Substitutions in a nanobody against a bacterial BolA/IbaG protein

The target was a bacterial BolA/IbaG family iron-sulfur metabolism protein: MIEDLQERIESAIPEAVVEVSGEGNRFEIRVVAQAFEGLSRVKRQQAVYAAIGDLISSGAVHAVTIRALTPAEAG

Starting nanobody, numbered sequentially along the chain: EVQLVESGGGLVQPGRSLTLSCAASGSTFSNVFMGWYRQAPGKQRELVAAILGKGTIYADSVKGRFTISRDNAKNSIYLQMNSLRPEDTALYYCARWDVYPNSDIYWGQGTQVTVSS

The predicted pose of the binder on its target:
Amino acid sequence: MIEDLQERIESAIPEAVVEVSGEGNRFEIRVVAQAFEGLSRVKRQQAVYAAIGDLISSGAVHAVTIRALTPAEAG
Amino acid sequence: EVQLVESGGGLVQPGRSLTLSCAASGSTFSNVFMGWYRQAPGKQRELVAAILGKGTIYADSVKGRFTISRDNAKNSIYLQMNSLRPEDTALYYCARWDVYPNSDIYWGQGTQVTVSS
């Protein structure tokens, strides 16, 4: 599951650095991508949720927390 | 056109509870993202909780205190807020979008929650 989440987000968001942790159906996701530059926090998260939406909808991923940062913000 | 109407906000003391409601009108869609965001003065709007199909999403700051639920017959979502803290003070917005990249986000007008002694 962790590798699947990572692969989906990396495929959807160009040059994203993705860190996924968690167990069962509960996950924390940190995404760093230049593509987030100029986007609000809401729009950044929308992009990530769209990439994994079917996994959330099916219940395979039940609880998820997303941090979406630009490289500058990630420091 | 989808319209979202929030209700249930108010002034409460710390440690108390509130339930927010959001009723959607217009077209009904399966597997849409519906949820609650909040915005405190001087801060960006942030996700509080959401439902997408069988999945739920919670911000870390509210896990264990807030519970989101859906009533499909009423086309509504609810946010049960327990153990409220002053930092939960914000304008709470209902939001809805179809799950695809860069889809339009439909927002309600917001309902104010104020937690103070």

All structures here were modelled, and the binding outcomes were predicted from them rather than measured.

Round 1. The substitution T56→E in the binder's CDR2 left predicted binding essentially unchanged. Threonine had rested against target H62 and hydrogen-bonded to it, both through its side chain and backbone to backbone, whereas glutamate only grazed that histidine. The contacts did not explain why this loss cost so little. The starting design remained the reference, the design on which further substitutions were made and judged.

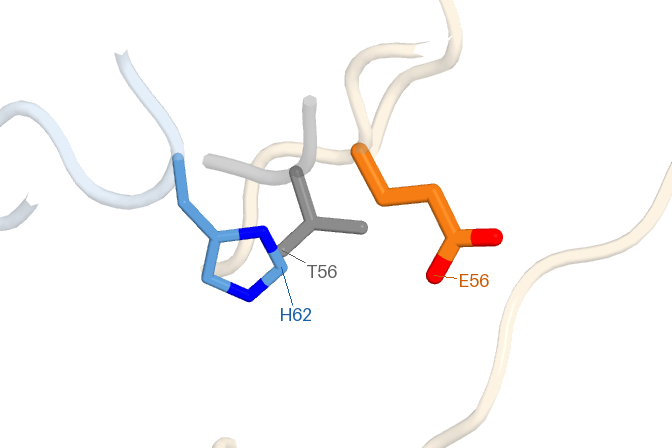
T56→E beside target H62, with the old side chain in gray, the new one in orange and target residues in blue. Each close-up shows one of several predicted models, with close polar atoms joined by dashes; the text counts only contacts that most of the models share.

Round 2. With G53→H in CDR2, computed binding went down. The binder's glycine had only brushed target S57, and the histidine variant could not be placed with confidence. A bulky ring may not fit there, or the loop may need a backbone shape that glycine adopts more easily.

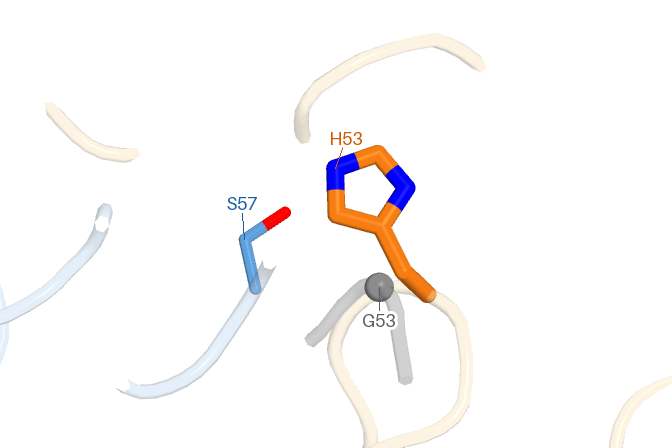
G53→H near target S57, with the variant laid onto the reference pose.

Round 3. N102→H in CDR3 was computed to be unfavorable. Asparagine had formed a hydrogen bond with target K43. Histidine is larger and holds its acceptor atom differently, so it may have met the lysine less well, although there was no reliable pose to confirm this.

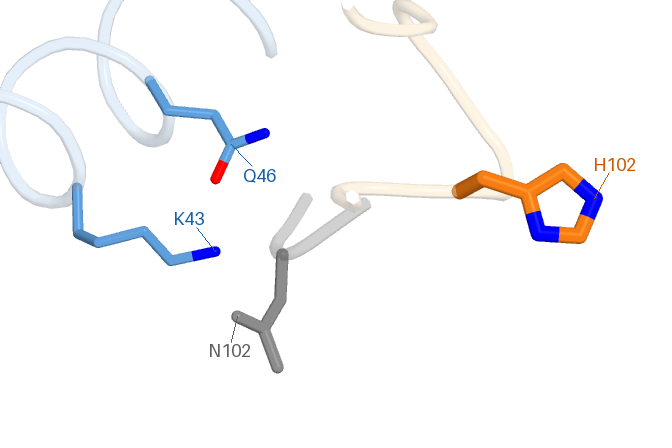
N102→H near target K43 and Q46, with the variant laid onto the reference pose.

Round 4. Predicted affinity fell with K54→G in CDR2. Lysine had lain against target S58 while its backbone hydrogen-bonded to that of target S57. The variant's placement was uncertain, but glycine has no side chain to offer S58, and its flexibility could have loosened the backbone pairing.

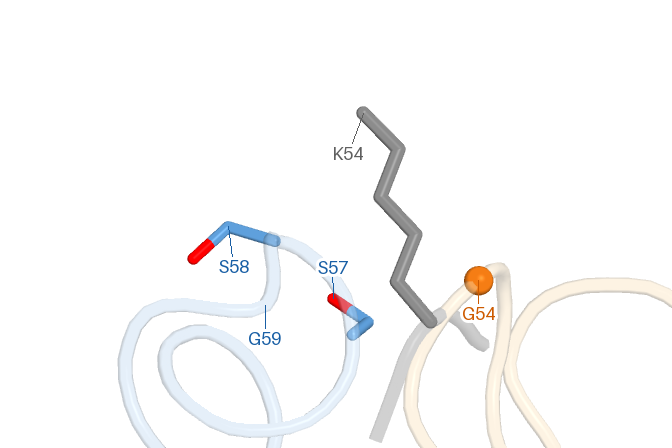
K54→G beside target S57, S58 and G59.

Round 5. The CDR2 pair K54→G/T56→I reduced predicted binding. Both positions lost their hydrogen bonds and packing, leaving glycine in faint contact with target S57 and isoleucine with target H62. Since K54→G had been unfavorable alone, the result did not show whether isoleucine did any harm of its own.

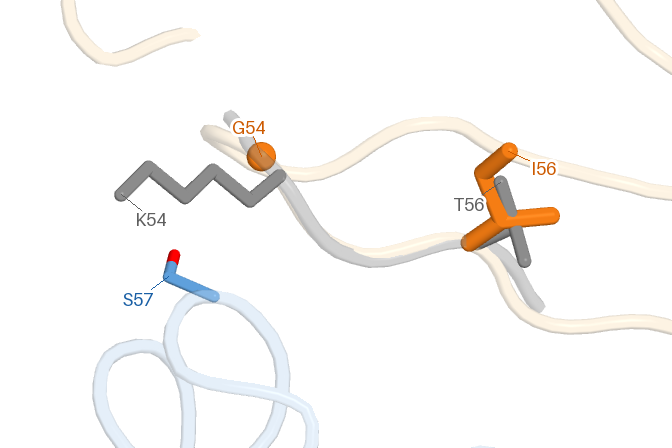
K54→G/T56→I near target S57, with the old binder laid onto the new pose.

Round 6. After N102→D/S103→K in CDR3, the modelled interface deteriorated. Aspartate might have been expected to attract target K43, yet it lost asparagine's hydrogen bond and found no stable partner. Serine's two hydrogen bonds to target Q46 also disappeared, and the new lysine merely skimmed Q46 and the like-charged K43. Binder F33 gained packing against target I56, apparently too little to compensate. Neither substitution could be blamed separately.

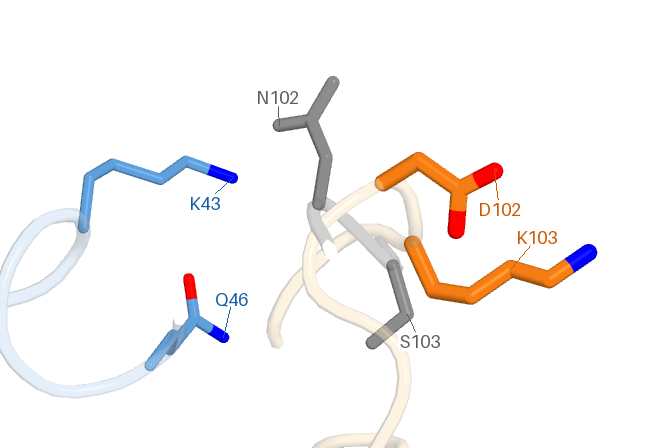
N102→D/S103→K beside target K43 and Q46.

Round 7. Combining T56→E/Y100→I, in CDR2 and CDR3, kept computed binding about level. Glutamate lay against target H62 without threonine's hydrogen bonds. Tyrosine had hardly reached target A50 and isoleucine made no lasting contact, suggesting that position 100 contributed little. Elsewhere, binder framework residue Q44 gained a hydrogen bond to the backbone of target R41. The pair was not kept.

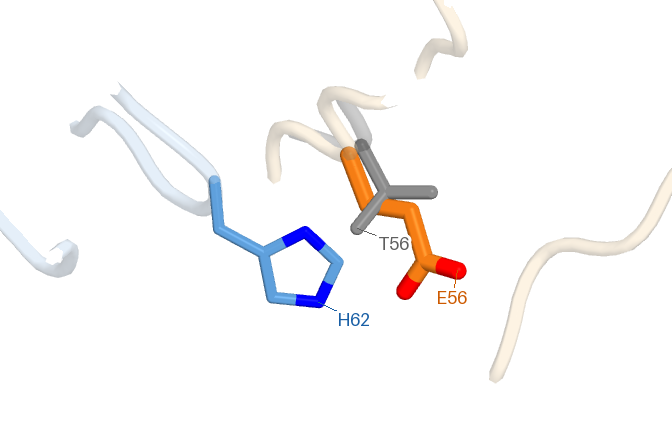
T56→E beside target H62.

Round 8. K54→S/W97→Q, in CDR2 and CDR3, made predicted affinity fall sharply. Lysine had contacted target S57 and S58, and tryptophan had covered Q46 and Y49 on a target helix. No trustworthy pose emerged for the variant. Disturbing two patches at once may have been too much, but the share of each substitution was unknown.

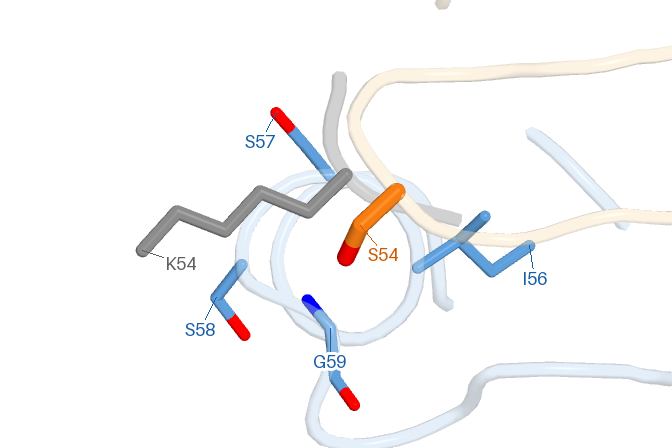
K54→S beside target I56, S57, S58 and G59.

Round 9. Computed binding went down with I105→M in CDR3. Methionine retained isoleucine's contact with target Q46 and also reached target V42. However, binder W97 stopped packing against Q46, and binder S103 lost both hydrogen bonds to it. The longer side chain seemed to gain its extra contact at its neighbors' expense.

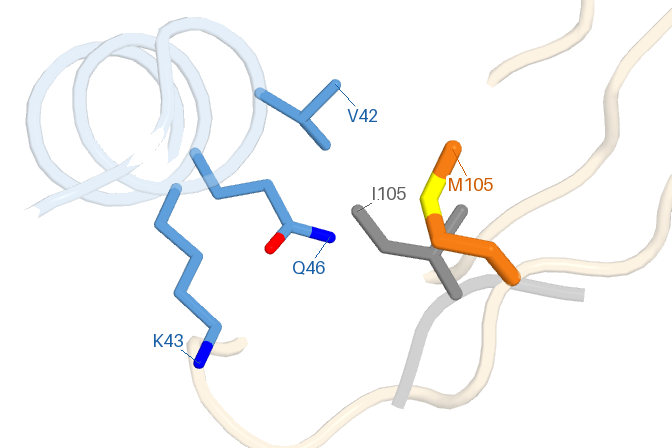
I105→M beside target V42, K43 and Q46.

Round 10. L52→F/T56→E in CDR2 was computed to be unfavorable. Phenylalanine sat against target G53, I56 and S57, as leucine had. Glutamate lost threonine's side-chain hydrogen bond but paired its backbone with target H62 and V64, and binder K54 gained contact with target G59. Because T56→E alone had been neutral, the larger ring was the likelier cause, though the contacts revealed no clear defect.

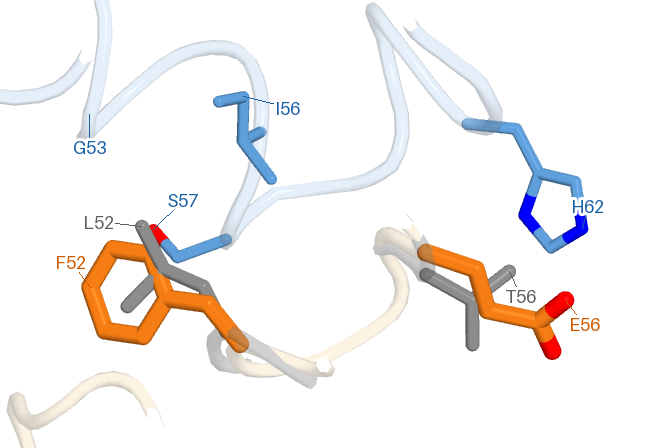
L52→F/T56→E beside target G53, I56, S57 and H62.

Round 11. With W97→S in CDR3, predicted affinity rose. Serine scarcely reached target Q46 and Y49, which tryptophan had covered, and Q46 also lost a hydrogen bond from binder S103 and packing from binder I105. In exchange, hydrogen bonds appeared from binder Q44 to the target R41 backbone, from the binder L47 backbone to target Q45, and from binder T56 to the target H62 backbone. Removing the bulky ring may have let the whole nanobody settle more favorably. This variant became the reference.

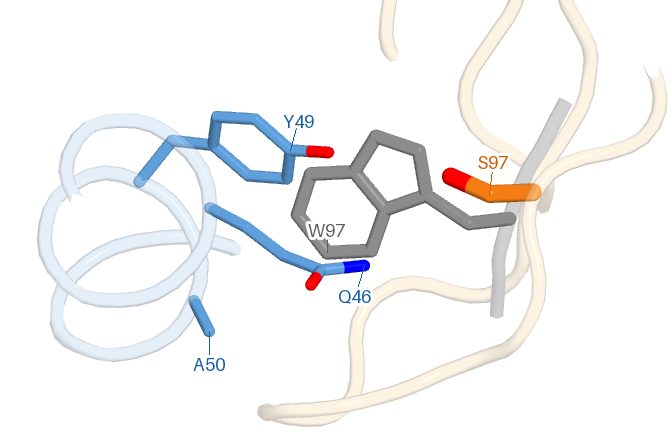
W97→S beside target Q46, Y49 and A50.

Round 12. Y58→L/S97→D, in CDR2 and CDR3, improved the modelled interface. Leucine kept tyrosine's backbone pairing with target V64. Aspartate hydrogen-bonded to target Q46 and Y49 and packed against the latter, its short carboxylate being a natural acceptor for their amide and hydroxyl groups. Binder S103 and I105 regained their Q46 contacts, and binder V99 replaced P101 against target A50, while binder D60 lost packing with target T65 and binder N102 lost a backbone hydrogen bond to Q46. Aspartate offered the more visible explanation, but neither substitution was tested alone. Both were carried forward in the new reference.

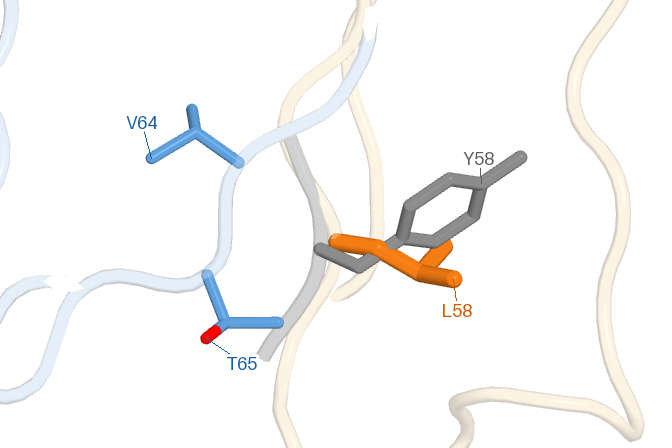
Y58→L beside target V64 and T65.

Round 13. Predicted binding was about the same after T56→S in CDR2. Serine preserved the backbone pairing with target H62 and V64 and the side-chain hydrogen bond to the H62 backbone, so threonine's methyl group appeared dispensable. Binder L58 and D60 gained contacts with target T65 without clear benefit, and the reference kept threonine.

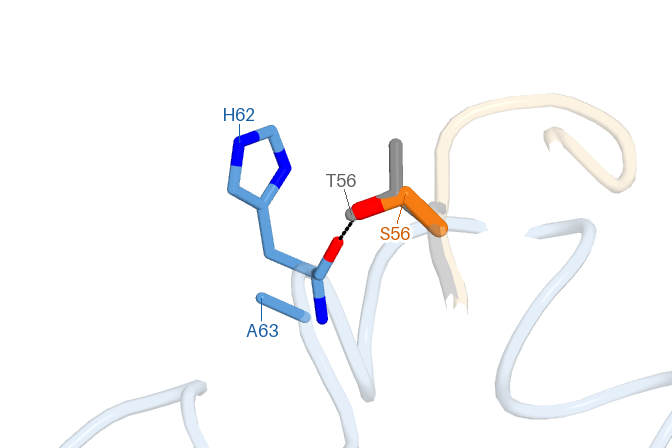
T56→S beside target H62 and A63.

Round 14. With K54→R/I105→Y, in CDR2 and CDR3, predicted affinity fell. Arginine kept lysine's contacts and added a backbone hydrogen bond to target H62. Tyrosine still touched target Q46, reached V42 and hydrogen-bonded to Y49, but binder D97 lost its packing against Y49 and binder S103 its backbone bond to Q46. Like methionine earlier, it may have crowded its neighbors.

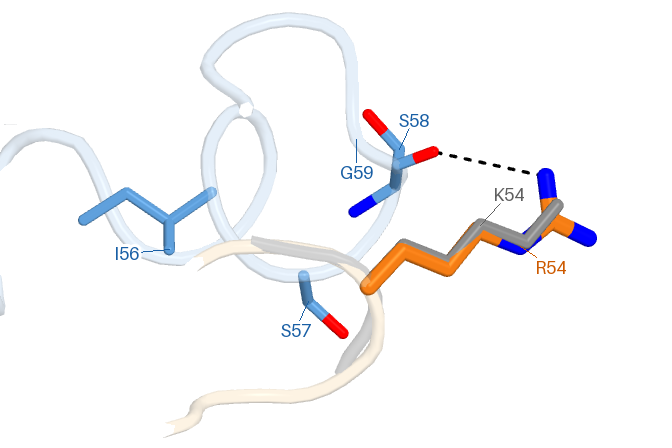
K54→R beside target I56, S57, S58 and G59.

Round 15. On its own, K54→R made no appreciable difference to computed binding and was not retained. Arginine, long and positive like lysine, maintained the contacts with target S57 and S58 and again added the bond to H62. This pointed to I105→Y as the probable liability in the previous round.

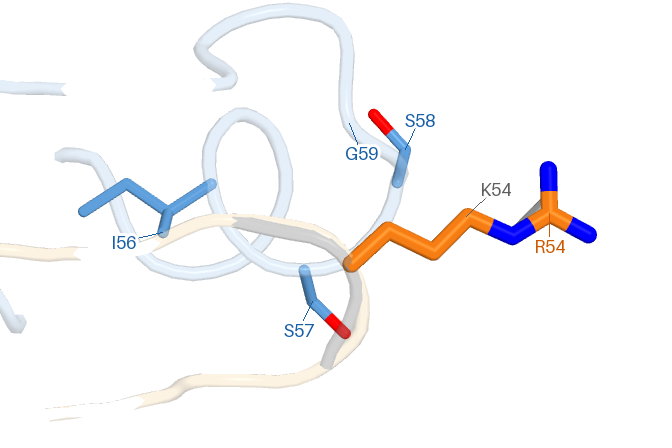
K54→R as a single substitution, with target I56, S57, S58 and G59.

Round 16. L52→I/D97→W, in CDR2 and CDR3, greatly reduced predicted binding. Isoleucine traded leucine's contact with target G53 for Y49. Tryptophan covered target Q46 and Y49 but lacked aspartate's hydrogen bonds. Although binder Y37, L47 and P101 gained contacts, binder Q44 lost its bond to target R41, and binder R45 and I57 lost packing against target V42 and I56, respectively. This fitted the idea that bulk at 97 shifted the nanobody, though L52→I may also have contributed.

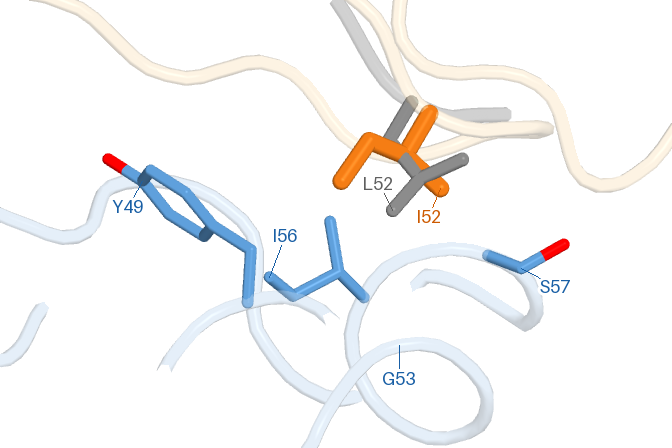
L52→I beside target Y49, G53, I56 and S57.

Round 17. The modelled interface deteriorated severely with I57→Y in CDR2. Isoleucine had nestled among target Y49, I56, V64 and I66, a hydrophobic patch between helix and strand. The variant had no dependable pose, but tyrosine's long ring and polar tip were plausibly a poor match for that space.

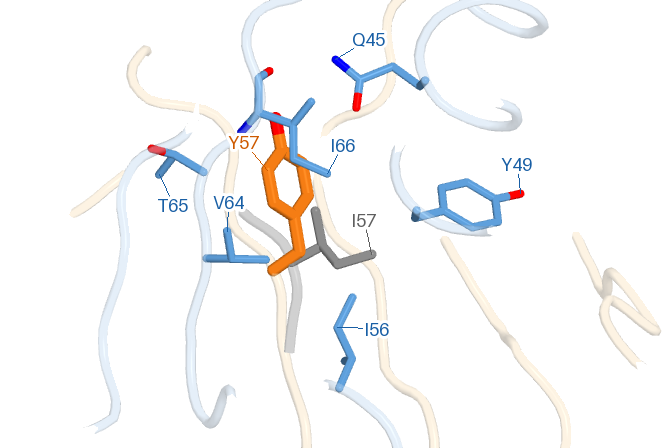
I57→Y laid onto the reference pose, with target Q45, Y49, I56, V64, T65 and I66.

The best design overall came from round 12 and differed from the start by Y58→L/W97→D. Its predicted binding was greatly improved over the starting nanobody's, and its interface was modelled with confidence.

Final sequence: EVQLVESGGGLVQPGRSLTLSCAASGSTFSNVFMGWYRQAPGKQRELVAAILGKGTILADSVKGRFTISRDNAKNSIYLQMNSLRPEDTALYYCARDDVYPNSDIYWGQGTQVTVSS

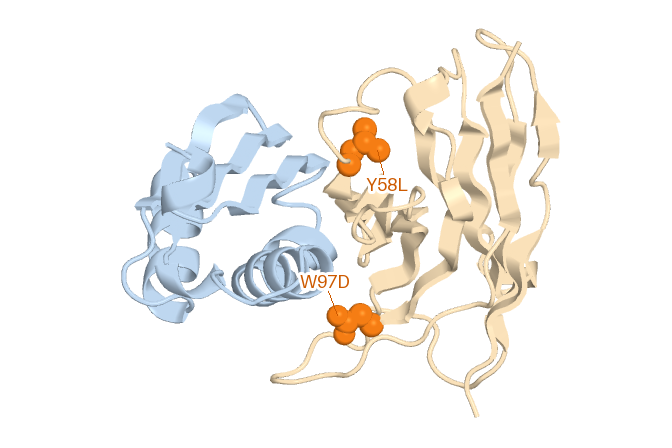
The final complex, with the target in pale blue, the binder in pale orange and the Y58→L/W97→D side chains as orange spheres.

For this target, the predictions favored a CDR2 that paired its backbone, at binder positions 54, 55, 56 and 58, with target I56, S57, H62 and V64. They also favored aliphatic packing, with leucine at 52 against the helix and isoleucine at 57 in the hydrophobic patch. Position 54 suited a long side chain, lysine or arginine, while 56 tolerated threonine, serine or glutamate.

Around target Q46 and Y49, the preferred arrangement was a small polar residue at binder 97, best of all aspartate together with L58, supported by hydrogen bonds from S103 and packing from F33, V99 and I105. The framework completed the modelled interface: binder Y37, R45 and W107 met target V42, Q44 held target R41, and K63 formed a salt bridge with target E28. The predictions argued against tryptophan at binder 97, tyrosine at 57, glycine at 54, histidine at 53 or 102, longer side chains at 105 and probably phenylalanine at 52. Added contacts were a poor guide when they came at the cost of neighboring hydrogen bonds.